User: The target is a redoxin domain protein from Hippea.

Target sequence: MRKVALIFLFTILLAGISQAKTVQMGLDSPYFGNSKHIDVADFVGKKPLVLIFFYPECTPCEKSVPVLNNLYKTYKDKIYIIGISLSRDRYEIGDFIKENHPLYPIYRISDKGDLRNVGGILATPTVVVIDKNGKVAKKLIGKHGCSYLKKTIDKIIKEG

Starting minibinder: VEYLYDDDEDGEHLFEQELSDDGKWLIYNLGGKKFKDEEELREYLEKRLEEDEDDDDSFFHIVR

Folding the sequences together gives this model.
Amino acid sequence: MRKVALIFLFTILLAGISQAKTVQMGLDSPYFGNSKHIDVADFVGKKPLVLIFFYPECTPCEKSVPVLNNLYKTYKDKIYIIGISLSRDRYEIGDFIKENHPLYPIYRISDKGDLRNVGGILATPTVVVIDKNGKVAKKLIGKHGCSYLKKTIDKIIKEG
Amino acid sequence: VEYLYDDDEDGEHLFEQELSDDGKWLIYNLGGKKFKDEEELREYLEKRLEEDEDDDDSFFHIVR
């Protein structure tokens, strides 16, 4: 009984660690003089989380901002939306923000090694939807139209 | 409203990766093409990018 119980508790701990693999990704402020650091995991548990991966010099990323701003305004109280720059260069990110006026919060990735935690990012822009359990539910690659993004988000909200 | 609608669908340029219940990634575009893995998708994206002659009209930028 004691030996079986210890094995069971150890197995539960290992299984729990594996099954509780919430998406983790360090994020830094893009702003000069700001050392704020957060993690994608900090947003998990209340609402679906929409991650928007981009490069500042990426033309289709720039052209996606108006559609993503509309998404942000439409769903701001029902989902979390954050932009994640794959470039850490604050000048490039600053220029992107000034030229394109994203309404959603922008961060820069702390460590590109964390991209494996969303199954890798093959192209930008890519939208990654994280469910309330911290799991990747969907990845959408390319410049997206508003109707398709809304349909996708509405489905996730209904399920989650 | 100053955003694009999917009036032409752009389905052949939009790709979805969805995690199935059995832990496999389902990979397809909205035009209905399916991909067996990320390598096949990457090759397809590179080919489509070469066929897109104007960077201003591109739908994606490949990550290296």

All structures and outcomes here are model predictions, untested by experiment.

The first step makes the binder mutations Leu4Arg and Phe15Asn. What happens?

Reply: The variant ranks lower, so the starting design remains the current lead. Binder Leu4 only grazes the target, while Phe15, in the first strand, rests against target Ile141 and shares a backbone hydrogen bond with it. The variant cannot be placed reliably. Losing hydrophobic cover for Ile141 may matter, but neither mutation is tested alone.

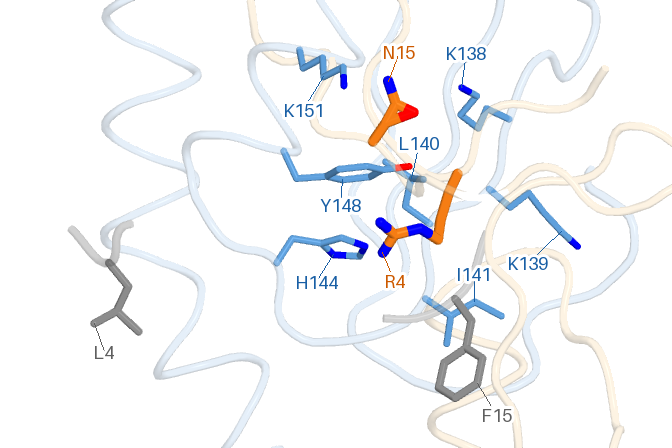
Phe15Asn and Leu4Arg overlaid on the earlier pose near target Ile141 and Tyr148, with old side chains gray, new ones orange and target residues blue. Throughout, dashed lines are the polar contacts of just the one model drawn; the discussion ignores those that don't recur across predictions.

User: What about Gln17Met, Ser58Asn and Phe59His?

Reply: Predicted affinity rises, and all three carry forward. Like glutamine, Met17 pairs its backbone with target Lys139 and lies against Lys139 and Ile141, whose nonpolar atoms may suit methionine better. In the binder's third helix, Asn58 stays peripheral and His59 keeps the backbone bond to target Lys143. Such similar contacts leave the cause uncertain.

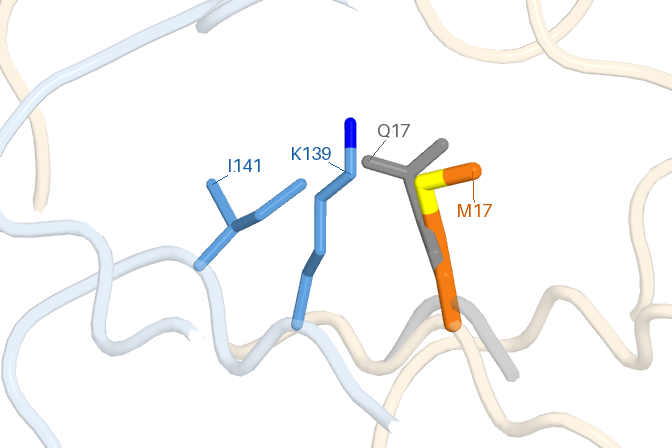
Gln17Met beside target Lys139 and Ile141.

User: How do Phe15Met and Val63Tyr fare?

Reply: They are predicted to destabilize the complex severely and are dropped. Val63, in the binder's tail, nestles among target Tyr55, Leu86, Ile121, Leu122 and Ala123. Tyrosine may be too large there, though binder Phe15 also loses its ring and no dependable structure emerges.

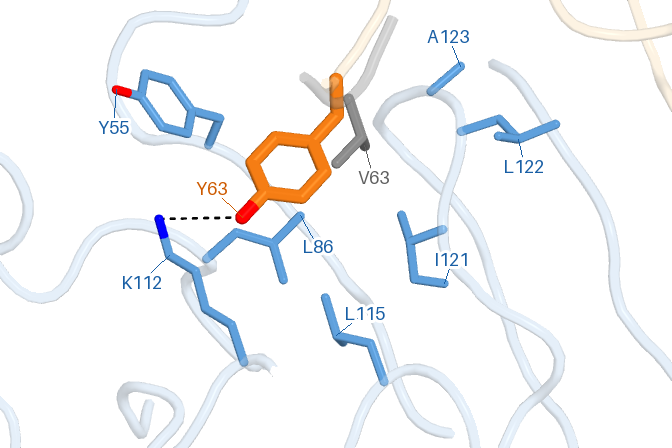
Val63Tyr among target Tyr55, Leu86, Ile121 and Leu122.

User: And Leu14Ile, Met17Glu and Leu30Val?

Reply: Predicted affinity falls sharply, so the current lead stays. Binder loop residues Leu14 and Leu30 touch target Gly142 to His144 and Tyr148, respectively. The new contacts are unresolved, but altered branching could spoil that fit, and Glu17 would put a charge near hydrophobic target Ile141.

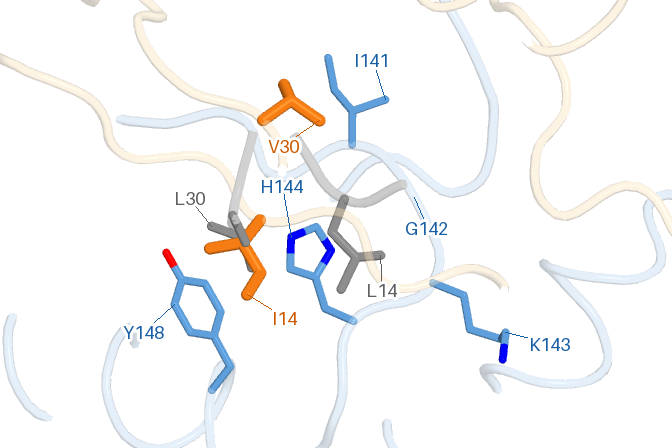
Leu14Ile and Leu30Val overlaid on the earlier pose near target His144 and Tyr148.

User: What comes of Gly11Arg, Leu14Met, Glu38Gln and Asp57Lys?

Reply: This variant ranks higher and becomes the current lead. In the second helix, Gln38 trades contact with target Leu122 for a hydrogen bond to the Gly119 backbone, plausibly because an amide can donate one. Met14 keeps contact with target His144, Arg11 brushes target Tyr148, and Lys57 has no lasting partner. Binder Val63 loses target Tyr55. No single mutation can take the credit.

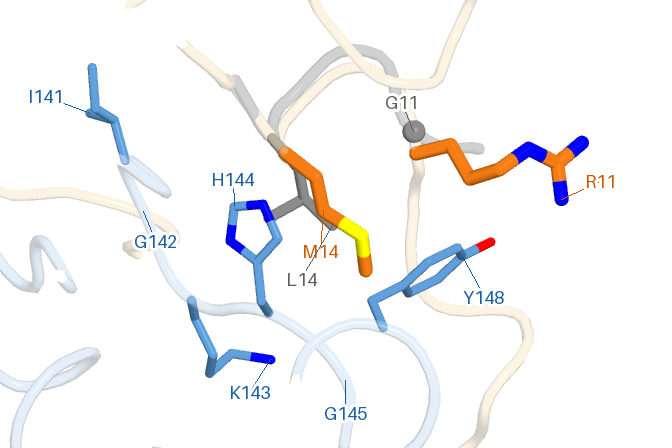
Leu14Met and Gly11Arg near target His144 and Tyr148.

User: What do Leu4Phe and Trp25Tyr do?

Reply: The pair ranks far lower and is discarded. In the current lead, Leu4 in the first helix meets target Pro66 and Asn70, and Trp25 in the second strand covers target Val136 and Ala137. Tyrosine might cover that patch less well, but there is no trustworthy pose to check.

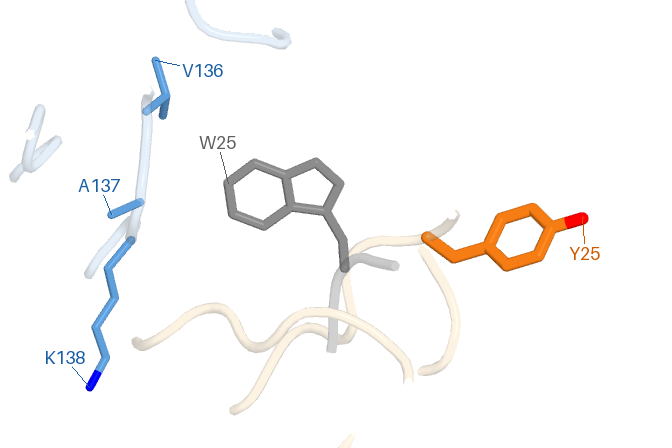
Trp25Tyr overlaid on the earlier pose beside target Val136 and Ala137.

User: How about Asp7Glu, Glu9Asp, Glu16Lys and Gln38Glu?

Reply: Predicted affinity is about unchanged, and the current lead stays. Strand residue 16 loses its salt bridge to target Lys138 and hydrogen bond to His144, keeping only Leu140. The longer Glu7 reaches target Gly145 to Tyr148 and forms hydrogen bonds there, perhaps compensating. Glu38 swaps target Gly119 for Leu122, and binder position 9 remains unengaged.

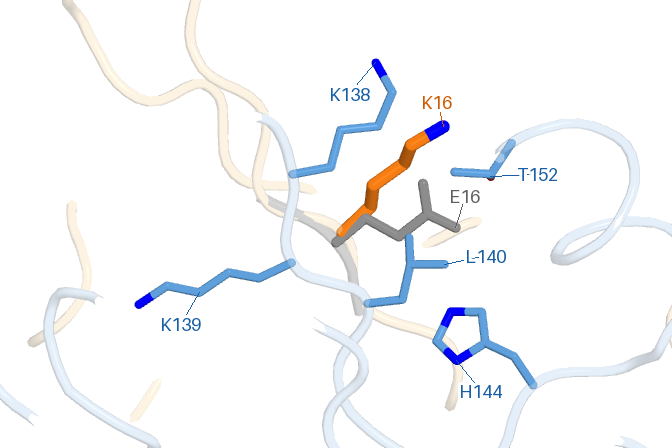
Glu16Lys near target Lys138, Leu140 and His144.

User: What follows from Leu4Pro and Leu45Phe?

Reply: The ranking hardly moves, and neither is kept. Pro4 gives up target Pro66 and Asn70, while the larger Phe45, in the second helix, settles against target Leu122, Ala123 and Ile141. The effects may cancel, or both may be small.

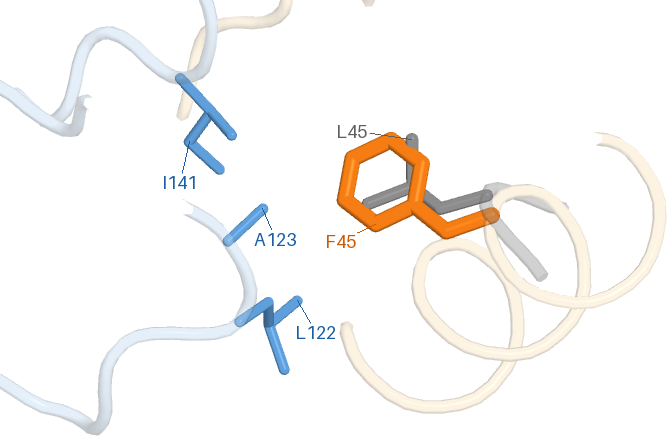
Leu45Phe beside target Leu122, Ala123 and Ile141.

User: And Asp7Leu, Leu19Phe and Trp25Gln?

Reply: Strong destabilization is predicted, so they are set aside. Binder Asp7 has no stable contact to lose, but Leu19 pairs its backbone with target Ala137, which binder Trp25 also covers. Disturbing this end of the strand pairing is a possible cause, though the variant's placement is uncertain.

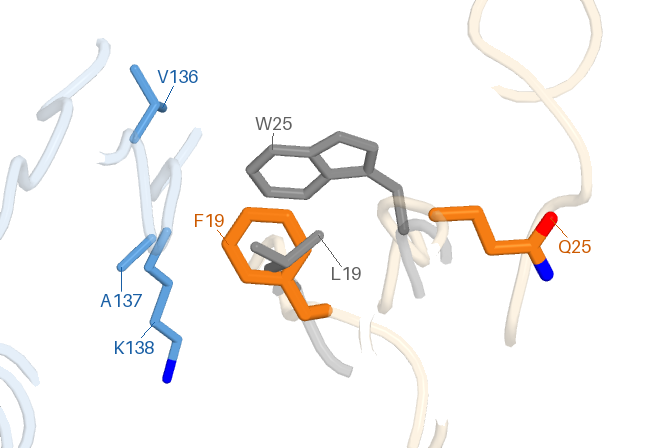
Leu19Phe and Trp25Gln overlaid on the earlier pose near target Val136 and Ala137.

User: What happens with Leu4Tyr, Glu16Pro, Glu18Ala and Leu19Phe?

Reply: Predicted affinity falls steeply, and the current lead stands. The mutations remove the acids that pair Glu16 with target Lys138 and Glu18 with target Lys155. Proline also lacks an amide hydrogen and tends to distort strands. Without a credible pose, these remain possible explanations.

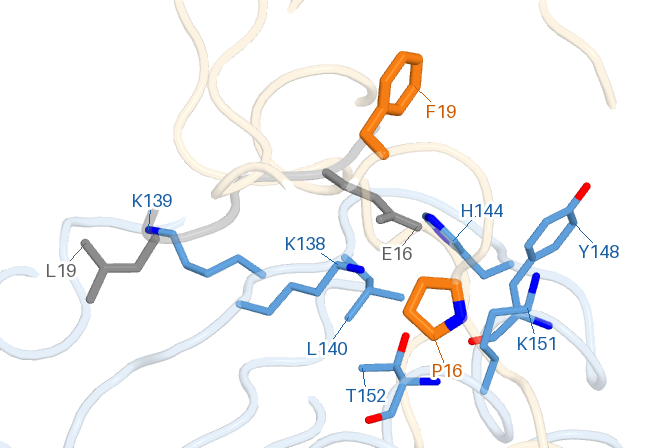
Leu19Phe and Glu16Pro overlaid on the earlier pose near target Lys138 and Leu140.

User: How does a step with Leu30Lys and Asp56Glu turn out?

Reply: It is predicted to stabilize the complex, and both mutations join the current lead. Lys30 lies against target Tyr148 just as leucine does, probably through its long hydrocarbon stem. Binder position 56 has no persistent contact either way, while Asp7 gains a hydrogen bond to target Ser147. The benefit may therefore be indirect.

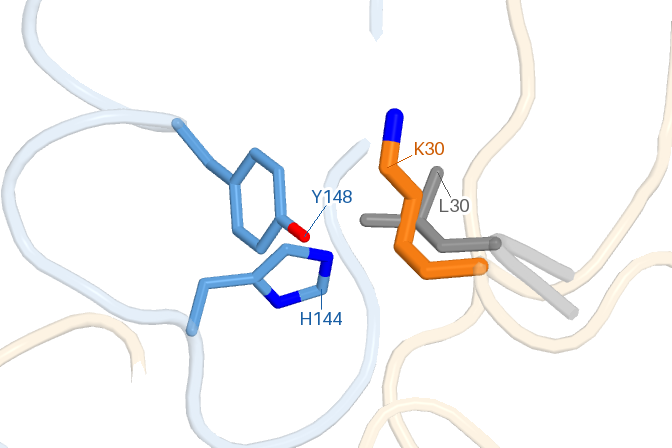
Leu30Lys near target His144 and Tyr148.

User: What about Asp7Tyr, Leu41Phe, Phe60Met and Val63Ala?

Reply: The variant ranks far lower and is not kept. Tyr7 loses the bonds to target Ser147. The small Ala63 retains its backbone bond to target Leu122 but no longer reaches Leu86 or Ala123. Phe41 and Met60 add contacts with target Ile141 and Gly142, respectively, yet the binder shifts, parting Glu16 from target His144 and breaking Glu18's salt bridge. The losses apparently outweigh the gains.

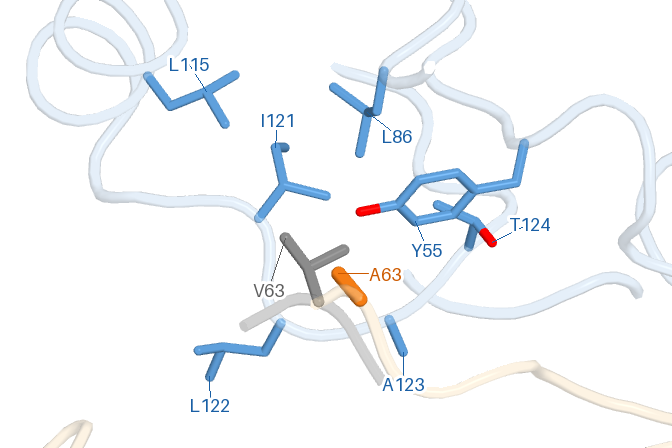
Val63Ala among target Leu86, Ile121, Leu122 and Ala123.

User: And Val1Gln, Leu45Met and Ile62Leu?

Reply: Predicted affinity holds roughly level, leaving the current lead in place. Binder position 1 stays unengaged, and positions 45 and 62 only skim the surface around target Ala123, before and after. Binder Asp6 replaces Asp7 in bonding to target Ser147, so little seems lost overall.

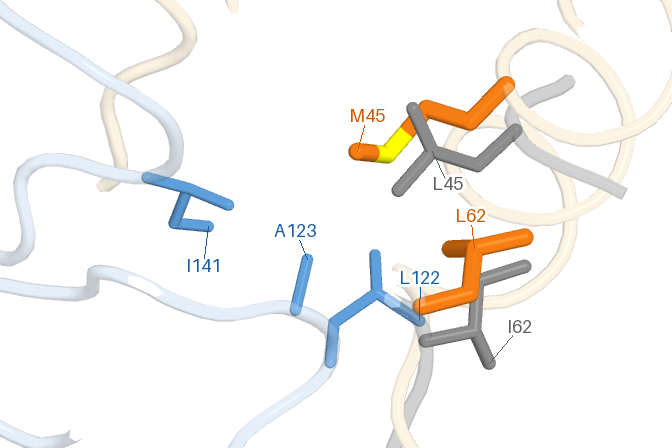
Ile62Leu and Leu45Met near target Leu122, Ala123 and Ile141.

User: What is the effect of Lys30Pro, His59Phe and His61Arg?

Reply: They are predicted to destabilize the complex and are dropped. Pro30 still touches target Tyr148, and Phe59 gains a backbone bond to target Lys143. In the tail, Arg61 keeps target Cys58 and Thr124 while adding Tyr55 and Glu57. These local gains do not explain the decline, but binder Phe15 loses its packing against target Ile141, which may cost more.

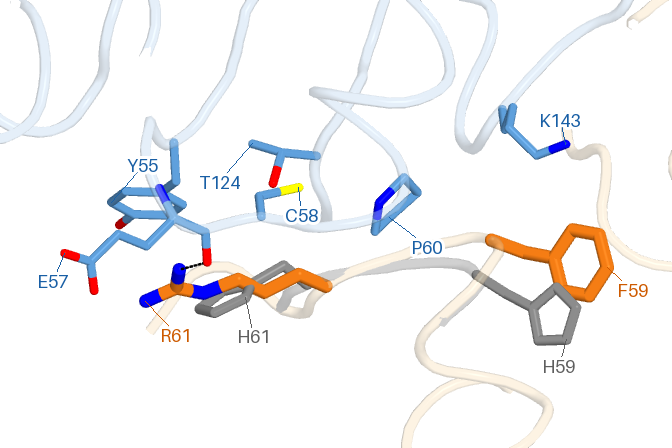
His61Arg and His59Phe near target Cys58, Thr124 and Lys143.

User: How do Glu2Asn and Glu9Lys fare?

Reply: They rank far lower, so neither is retained. Neither position, in the first helix and the following loop, holds a target contact before or after, although binder Glu16 loses target His144. Direct contacts do not explain this result. A less negative binder might suit this lysine-rich face of the target less well.

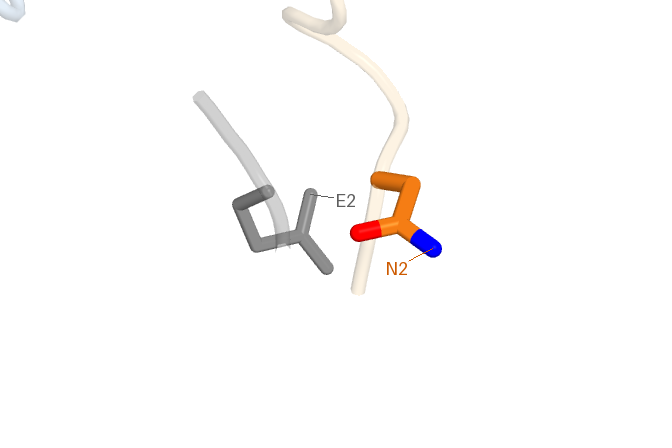
Glu2Asn, with no target residue close enough to draw.

User: What comes of Glu9Leu, Phe15Lys and Phe60Tyr?

Reply: Predicted affinity falls a long way, and the current lead is unchanged. Phe15 and the tail's Phe60 cover target Ile141 and Ala123, respectively. A charge and a hydroxyl may be unwelcome on those nonpolar surfaces, though the variant yields no convincing arrangement to examine.

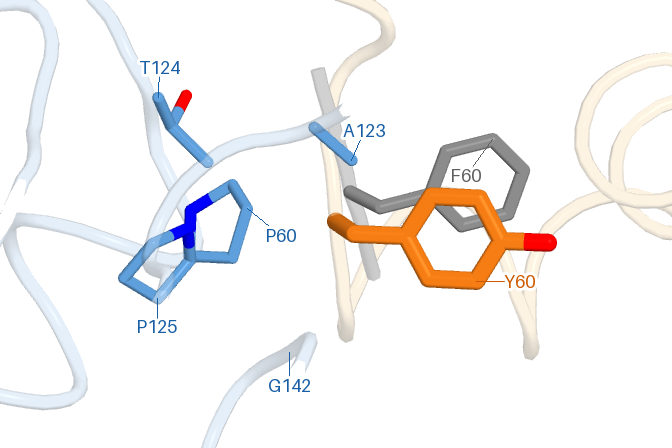
Phe60Tyr near target Ala123, Pro125 and Gly142.

User: And Met14Ile, Gln38Asp, His59Tyr and Ile62Leu?

Reply: This set is predicted to destabilize the complex greatly and is discarded. Ile14 keeps target His144 but exchanges Tyr148 for Lys143, and the shorter Asp38 loses the bond to target Gly119. Tyr59 gains a backbone bond to target Lys143, while binder Leu62 remains marginal. Binder Asp7 and Glu16 also lose hydrogen bonds to target Ser147 and His144, suggesting damage at several sites.

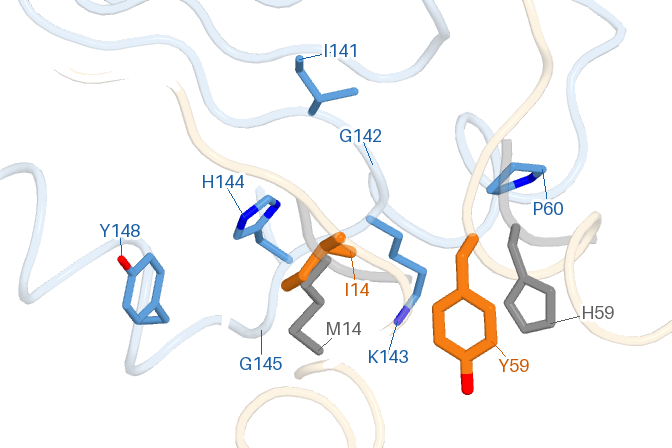
Met14Ile and His59Tyr near target Lys143, His144 and Tyr148.

User: What do Leu4Asp, Lys30Gly, Ile62Leu and Val63Pro do?

Reply: They rank far lower, and the current lead stays. Pro63 touches target Tyr55 and Leu122 but loses the backbone bond to Leu122, probably because proline cannot donate it. Gly30 has no side chain to offer target Tyr148, Leu62 leans on target Ala123, and binder position 4 stays unengaged. Binder Asp7 and Glu16 lose hydrogen bonds too, so proline may be only part of the cause.

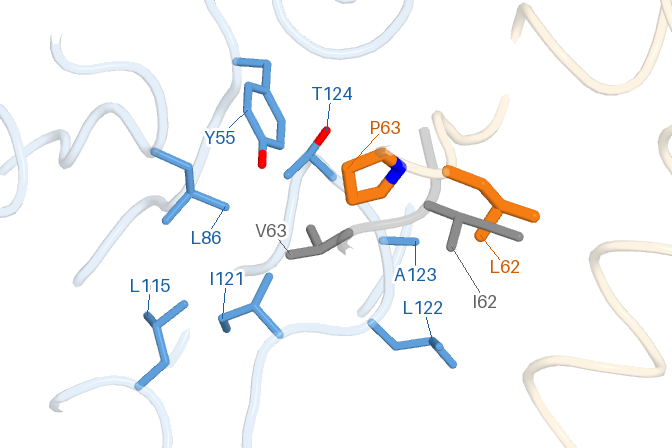
Val63Pro and Ile62Leu near target Tyr55, Leu122 and Ala123.

User: Which design is best overall?

Reply: The design from step eleven, which ranks far higher than the start. It carries Gly11Arg, Leu14Met, Gln17Met, Leu30Lys, Glu38Gln, Asp56Glu, Asp57Lys, Ser58Asn and Phe59His.

Final sequence: VEYLYDDDEDREHMFEMELSDDGKWLIYNKGGKKFKDQEELREYLEKRLEEDEDDEKNHFHIVR

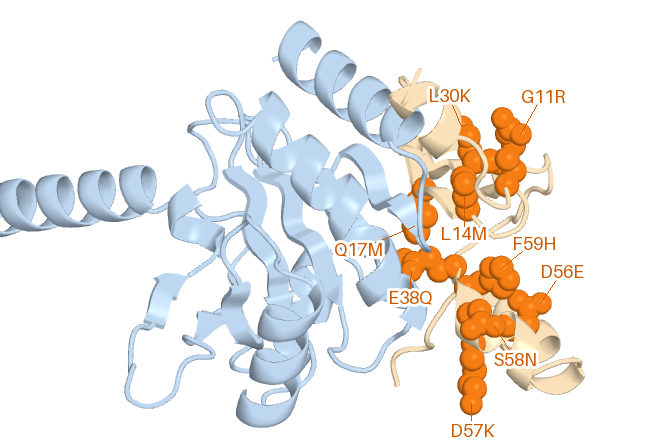
The final complex, with the target pale blue, the binder pale orange and side chains that differ from the start as orange spheres.

User: What does this target want from a binder?

Reply: The predictions favor a strand whose backbone pairs binder positions 15, 17 and 19 with target Ile141, Lys139 and Ala137, with hydrophobic cover from binder Phe15, Met17 and Trp25. They also favor a tail in which His61 and Val63 form backbone bonds to target Thr124 and Leu122, with a medium-sized nonpolar side chain at 63 and binder Leu41 and Phe60 packed nearby.

Around these anchors, the preferred design sets the long chains of Met14 and Lys30 against target Tyr148, and Gln38 bonds to target Gly119. Its acids supply polar links: Asp7 to target Ser147, Glu16 to target Lys138 and His144, and Glu18 to target Lys155. Glu16 appears replaceable when other contacts compensate.

The predictions argue against replacing binder Phe15 or Trp25, against isoleucine at 14, proline at 16 or phenylalanine at 19, and against tyrosine, alanine or proline at 63. Even acids outside the interface deserve caution. Because every step combines mutations, these preferences for individual positions remain inferences.